# Mutating a nanobody against a Clostridium HPt domain-containing protein

The target was an HPt domain-containing protein from Clostridium: MNFNCKYDIIGFSTDLGLSIKEISELYYELINELNLALLELKTLVDGQDYTKIQNIIHNIKGVSGNYRINDIYNETTRINDLLSSNDYSTLKKDLTNLFAICIDAQNEIRFFFEQALKIKLLI

The starting nanobody, numbered sequentially rather than by an antibody scheme, was: QLQLVESGGGLVQAGGSLRLSCTASGSYDLMGWFRQGPGKEREFVAYINVRYGRTYYADSVKGRFTISRDNAKNTLYLQMNSLKSEDTAVYYCAAIRFGPGKSSRVWGKGTRVTVSS

Modelled complex:
Amino acid sequence: MNFNCKYDIIGFSTDLGLSIKEISELYYELINELNLALLELKTLVDGQDYTKIQNIIHNIKGVSGNYRINDIYNETTRINDLLSSNDYSTLKKDLTNLFAICIDAQNEIRFFFEQALKIKLLI
Amino acid sequence: QLQLVESGGGLVQAGGSLRLSCTASGSYDLMGWFRQGPGKEREFVAYINVRYGRTYYADSVKGRFTISRDNAKNTLYLQMNSLKSEDTAVYYCAAIRFGPGKSSRVWGKGTRVTVSS
């Protein structure tokens, strides 16, 4: 059965030796962490606490890499590099774009598990 | 050099309890237990996500087994209660490190659990 998803969830399942059902909880935890991080970033977007913003971005980069969420990983890598260079000129725009990327990723992941497990998620 | 050292296996009567331990060297993202019964393929038992502390169990052991981790000792536990003859197996500790393109898994050598009727 072939379920289209832009993320390598099947490869993640194979490498861990766990079924799609067994890894689903790992991805639900990732989605919850992303949501909490985005809420925190929204409170910071209009301010100048660049250190706190960078800590959150670095964390999102790490977990997205670990779960193979490539577009989040790439965008957070780019934003982290700019922050490390003290370049804040596009930061508000970059964070707004990151919010959209993360929402789309959550929808892709949720839809994959709904189809693969024949369930309906309210997350 | 990643090492997992299991202990706690043995012979126990049906309805009894047993606690397995697994001491790890190094850091992991997921730790869990698998088992292989006589003539069967290795099957999932339980895991704990180290980052979030969340646990997940195979349906066959849910409500009877509890997985836990002692962070200070870097030790994973499996408390097995209400044991049944079908729980007889070699139990393997597993530790997994996630990665962006590849995850790695390390197995322990296993500890034998025999449940007698």

All structures and binding verdicts here were computed, and none was checked by experiment.

## Mutant 1: arginine 105 to tyrosine

Looking at arginine 105 to tyrosine, the predicted binding verdict was unfavorable. Like arginine, tyrosine packed against target Leu16 and hydrogen-bonded to its backbone. The cost may have been indirect, since binder Ser103 lost its backbone hydrogen bond to target Asp15.

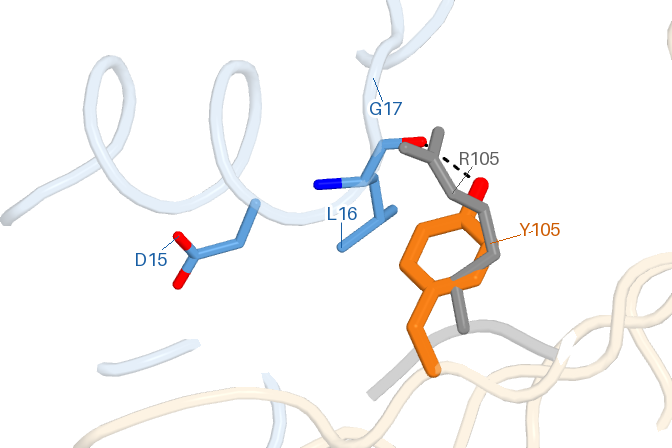
Arginine 105 to tyrosine, with the old side chain gray, the new one orange, and target Asp15, Leu16 and Gly17 blue. Throughout, dashed lines are the polar contacts of just the one model drawn; the text counts only contacts that most of the models share.

## Mutant 2: asparagine 49 to tyrosine

Upon mutating asparagine 49 to tyrosine, the complex was predicted to form far less readily. Asparagine had rested against target Leu26 and hydrogen-bonded to Glu29 and Tyr67. The mutant could not be placed reliably, perhaps because the ring needed more room than this site offered.

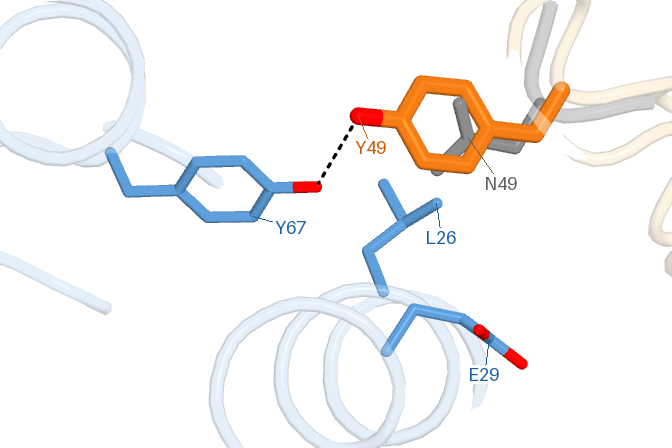
Asparagine 49 to tyrosine, with target Leu26, Glu29 and Tyr67.

## Mutant 3: serine 103 to threonine

The serine 103 to threonine mutant was computed to be highly detrimental. Threonine kept the hydrogen bond to target Arg68 and touched Leu16, but lost the backbone bond to Asp15. Binder Asn49, Arg51 and Asp59 also lost contacts, suggesting that the added methyl group shifted the wider fit.

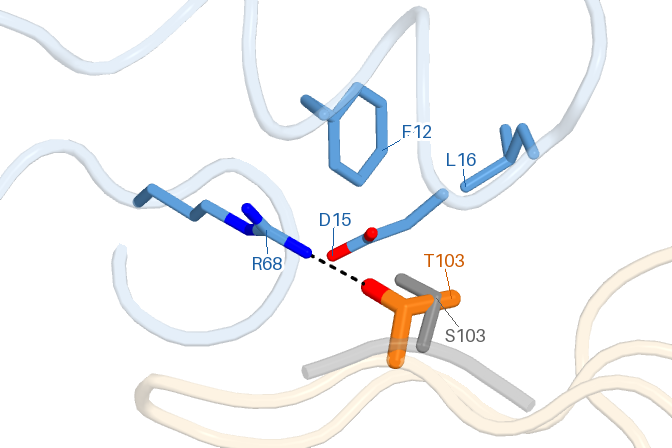
Serine 103 to threonine, with target Phe12, Asp15, Leu16 and Arg68.

## Mutant 4: glycine 99 to histidine

Given glycine 99 to histidine, the mutant was expected to roughly equal the running best in binding. Glycine had only grazed target Gly65, Asn66 and Arg68, whereas histidine made a backbone hydrogen bond to Arg68. Binder Arg54 meanwhile lost its salt bridge to target Glu29. The mutation was not kept.

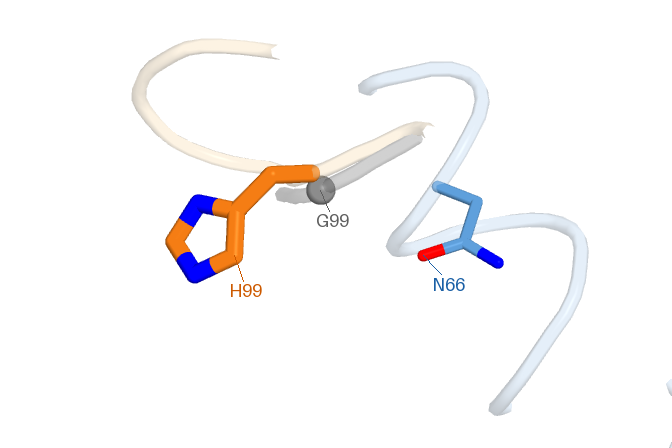
Glycine 99 to histidine, with target Asn66.

## Mutant 5: phenylalanine 98 to asparagine

For phenylalanine 98 to asparagine, the modelled verdict was strongly unfavorable. The ring had nestled among target Phe12, Leu16, Asn66 and Tyr67, and no dependable binding arrangement emerged without it. A short polar amide was probably a poor match for this largely hydrophobic patch.

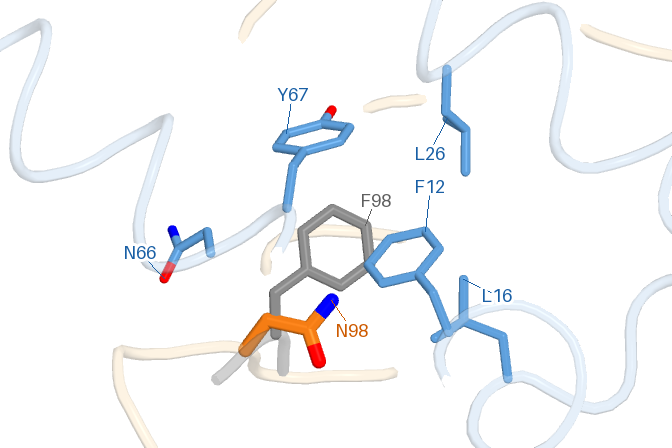
Phenylalanine 98 to asparagine, laid onto the earlier design's pose, with target Phe12, Leu16, Leu26, Asn66 and Tyr67.

## Mutant 6: phenylalanine 98 to tryptophan

Upon changing phenylalanine 98 to tryptophan, the complex was expected to form much less readily. Tryptophan still met target Phe12, Leu16 and Asn66 but missed Tyr67, while binder Asn49, Arg51 and Ser103 lost contacts. Being aromatic was apparently insufficient when the shape differed.

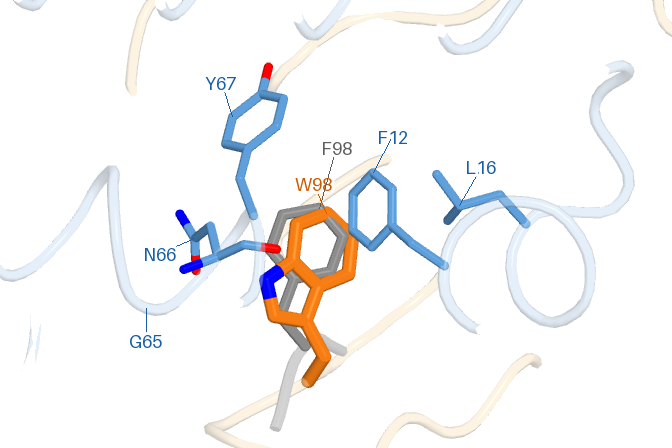
Phenylalanine 98 to tryptophan, with the old binder laid onto the new pose beside target Phe12, Leu16, Gly65, Asn66 and Tyr67.

## Mutant 7: asparagine 49 to lysine

The prediction for asparagine 49 to lysine came out severely detrimental. Lysine could in principle have paired with target Glu29, which asparagine had hydrogen-bonded, but no trustworthy complex was found. As with tyrosine, size was a plausible obstacle.

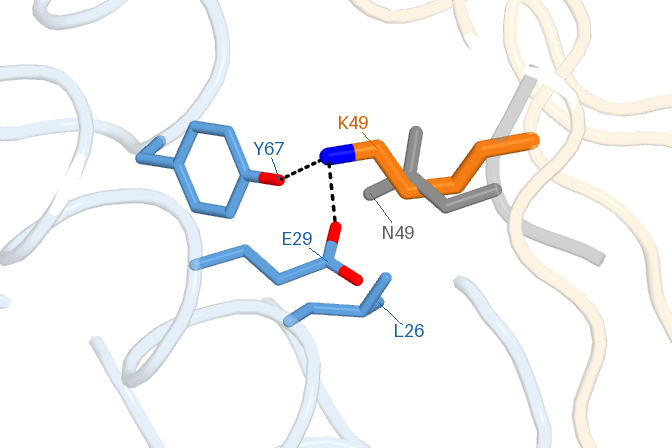
Asparagine 49 to lysine, with target Leu26, Glu29 and Tyr67.

## Mutant 8: lysine 102 to valine

Given lysine 102 to valine, binding was expected to fall far short of the running best. Lysine had merely brushed target Asp15 and Arg68, and valine made no lasting contact. However, binder Ser103 lost its backbone bond to target Asp15, and binder Asn49 came off target Leu26. The branched side chain may have altered the loop's shape.

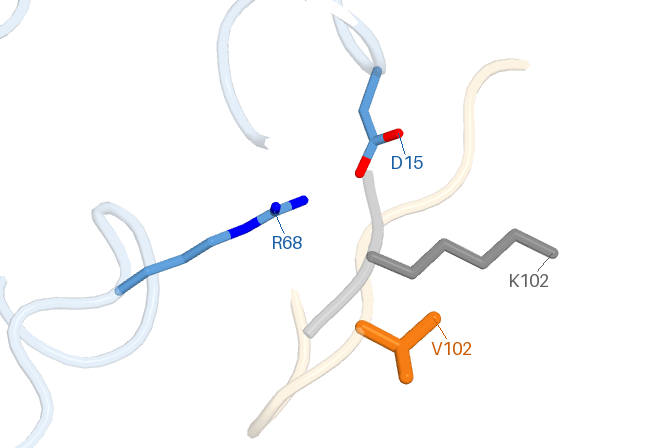
Lysine 102 to valine, with target Asp15 and Arg68.

## Mutant 9: arginine 54 to lysine

Looking at arginine 54 to lysine, the predicted verdict was favorable, and this mutant replaced the starting design as the running best. Lysine preserved the positive charge and the packing against target Glu29, but not arginine's salt bridge to it. These contacts did not explain the gain.

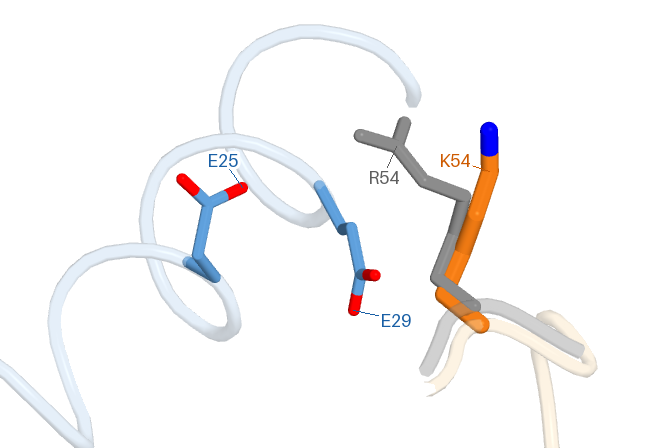
Arginine 54 to lysine, with target Glu25 and Glu29.

## Mutant 10: phenylalanine 98 to leucine

Upon mutating phenylalanine 98 to leucine, the modelled complex formed less readily. Leucine held on to target Phe12, Leu16 and Asn66 but did not reach Tyr67, and binder Ser103 lost its backbone bond to target Asp15. New packing between binder Pro100 and target Tyr73 apparently could not compensate.

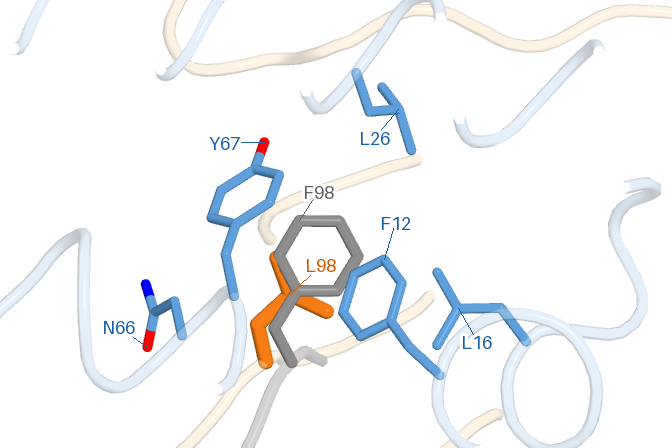
Phenylalanine 98 to leucine, with target Phe12, Leu16, Leu26, Asn66 and Tyr67.

## Mutant 11: tyrosine 52 to tryptophan

Tyrosine 52 to tryptophan was computed to be beneficial and joined Lys54 in the running best. Tyrosine had lain against target Glu29 and Glu33, hydrogen-bonding to the latter. Tryptophan gave up that bond but extended the packing to target Leu30, Val63 and Tyr67.

Binder Asn49 regained a hydrogen bond to target Tyr67 while leaving Leu26, and binder Arg51 lost its salt bridge to target Glu33. Covering more hydrophobic surface with the larger ring probably outweighed the losses.

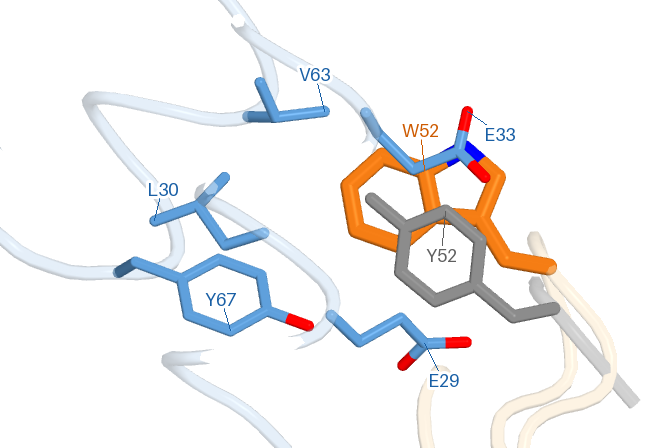
Tyrosine 52 to tryptophan, with target Glu29, Leu30, Glu33, Val63 and Tyr67.

## Mutant 12: phenylalanine 98 to leucine

Given phenylalanine 98 to leucine, now alongside binder Trp52, the mutant was expected to bind far worse than the running best. Leucine again missed target Tyr67, and binder Gly99 lost a backbone hydrogen bond it had by then formed with target Arg68. Extra contacts from binder Tyr56 and Pro100 did not rescue it.

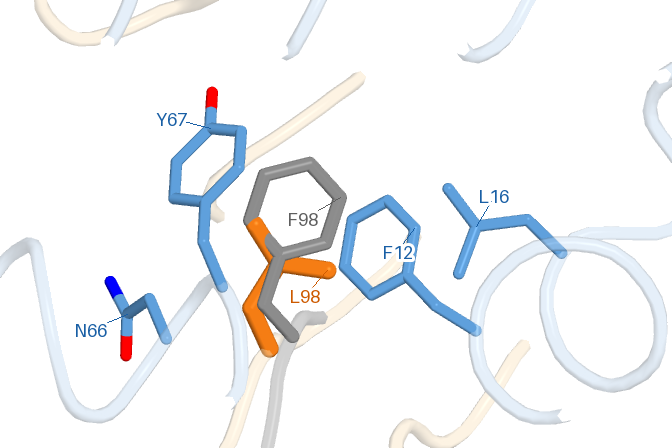
Phenylalanine 98 to leucine, with target Phe12, Leu16, Asn66 and Tyr67.

## Mutant 13: phenylalanine 98 to methionine

For phenylalanine 98 to methionine, the computed verdict was very unfavorable. Methionine retained target Phe12, Asn66 and Tyr67 but let go of Leu16. Binder Tyr47 and Gly99 lost contacts, although Tyr56 and Pro100 gained some. A flexible chain seemingly could not span the patch as the flat ring had.

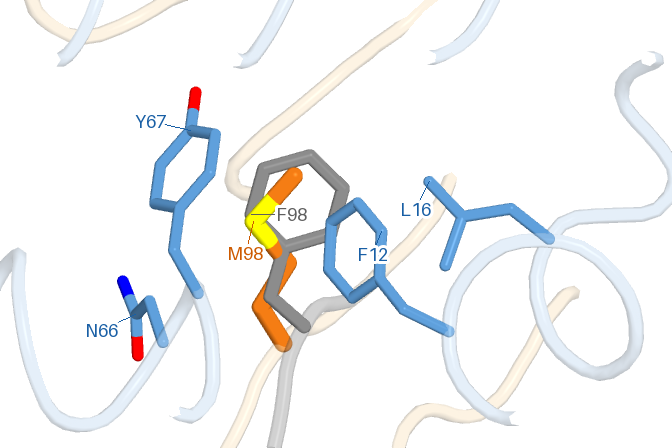
Phenylalanine 98 to methionine, with target Phe12, Leu16, Asn66 and Tyr67.

## Mutant 14: tyrosine 47 to arginine

Upon changing tyrosine 47 to arginine, the complex was predicted to form far less readily. Tyrosine had covered target Leu18 and Leu26 and hydrogen-bonded to the Glu22 backbone. Arginine replaced all this with a salt bridge to target Glu25, and binder Phe34 and Phe44 also separated from target Leu18. The charge pair was probably poor compensation for a broken hydrophobic cluster.

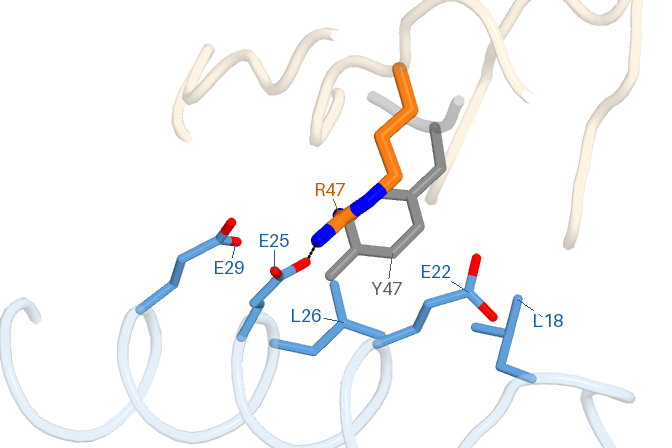
Tyrosine 47 to arginine, with target Leu18, Glu22, Glu25, Leu26 and Glu29.

## Mutant 15: asparagine 49 to serine

The prediction for asparagine 49 to serine came out beneficial, and the mutation was carried forward with Trp52 and Lys54. Serine dropped the hydrogen bonds to target Glu29 and Tyr67 and only skimmed Leu26.

Around it, binder Arg51 recovered its salt bridge to target Glu33, binder Tyr47 packed against target Glu22, and binder Trp52 exchanged packing on target Glu33 for Leu26. Binder Gly99 lost its bond to target Arg68. The smaller residue may have let its neighbors settle, consistent with the poor predictions for tyrosine and lysine here.

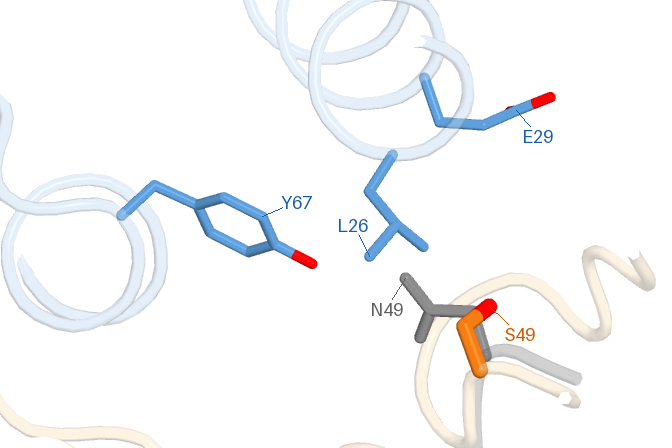
Asparagine 49 to serine, with target Leu26, Glu29 and Tyr67.

## Mutant 16: phenylalanine 98 to proline

Given phenylalanine 98 to proline, binding was expected to fall far below the running best. Proline touched target Phe12 and Asn66 but neither Leu16 nor Tyr67. That missing coverage probably outweighed a salt bridge gained between binder Lys54 and target Glu29 and a restored backbone bond from binder Gly99 to target Arg68.

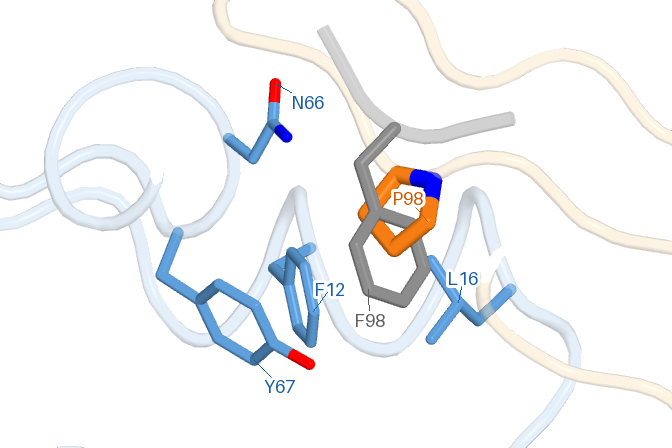
Phenylalanine 98 to proline, with target Phe12, Leu16, Asn66 and Tyr67.

## Mutant 17: tyrosine 56 to asparagine

Looking at tyrosine 56 to asparagine, the predicted verdict was about neutral, and tyrosine stayed. Packing against target Glu22 and Glu25 gave way to a hydrogen bond with the Glu22 backbone, apparently a fair exchange on this polar surface.

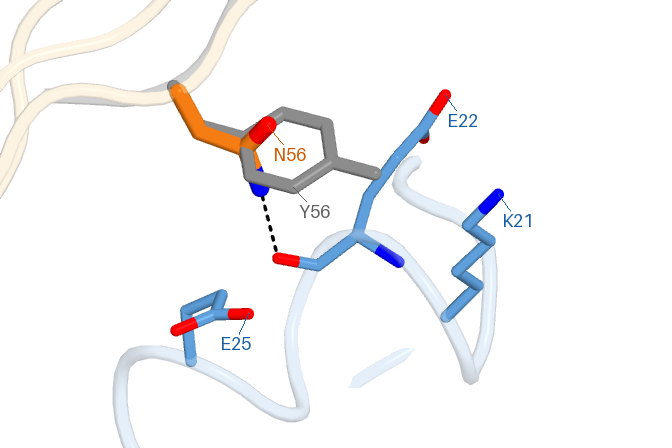
Tyrosine 56 to asparagine, with target Lys21, Glu22 and Glu25.

## What the predictions favored

The best design was mutant 15, combining asparagine 49 to serine, tyrosine 52 to tryptophan and arginine 54 to lysine. It had a confidently modelled interface and was predicted to bind far better than the start.

Its sequence was: QLQLVESGGGLVQAGGSLRLSCTASGSYDLMGWFRQGPGKEREFVAYISVRWGKTYYADSVKGRFTISRDNAKNTLYLQMNSLKSEDTAVYYCAAIRFGPGKSSRVWGKGTRVTVSS

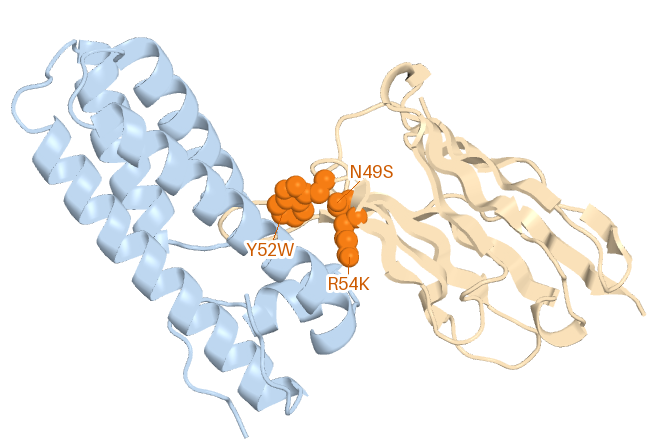
The final complex, with the target pale blue, the binder pale orange and the mutated side chains as orange spheres.

The predictions favored aromatic side chains fitted to the target's hydrophobic patches. Binder position 98 needed phenylalanine, the only residue tried there that bridged target Leu16 and Tyr67. Tryptophan at binder position 52 covered target Leu26, Leu30, Val63 and Tyr67, while binder Tyr47, Phe34 and Phe44 gathered around target Leu18. Binder position 49 did best with a small side chain.

Polar contacts completed the final interface. Binder Arg51 and Lys54 paired with target Glu33 and Glu25 respectively, binder Ser103 bonded to target Asp15 and Arg68, and binder Arg105 bonded to the backbone of target Leu16. Binder positions 56 and 99 each tolerated the one replacement tried.

On the binder, the predictions argued against enlarging residue 49, replacing Phe98, trading the Tyr47 ring for a charge, or making loop changes at 102, 103 or 105 that cost the backbone bond to target Asp15.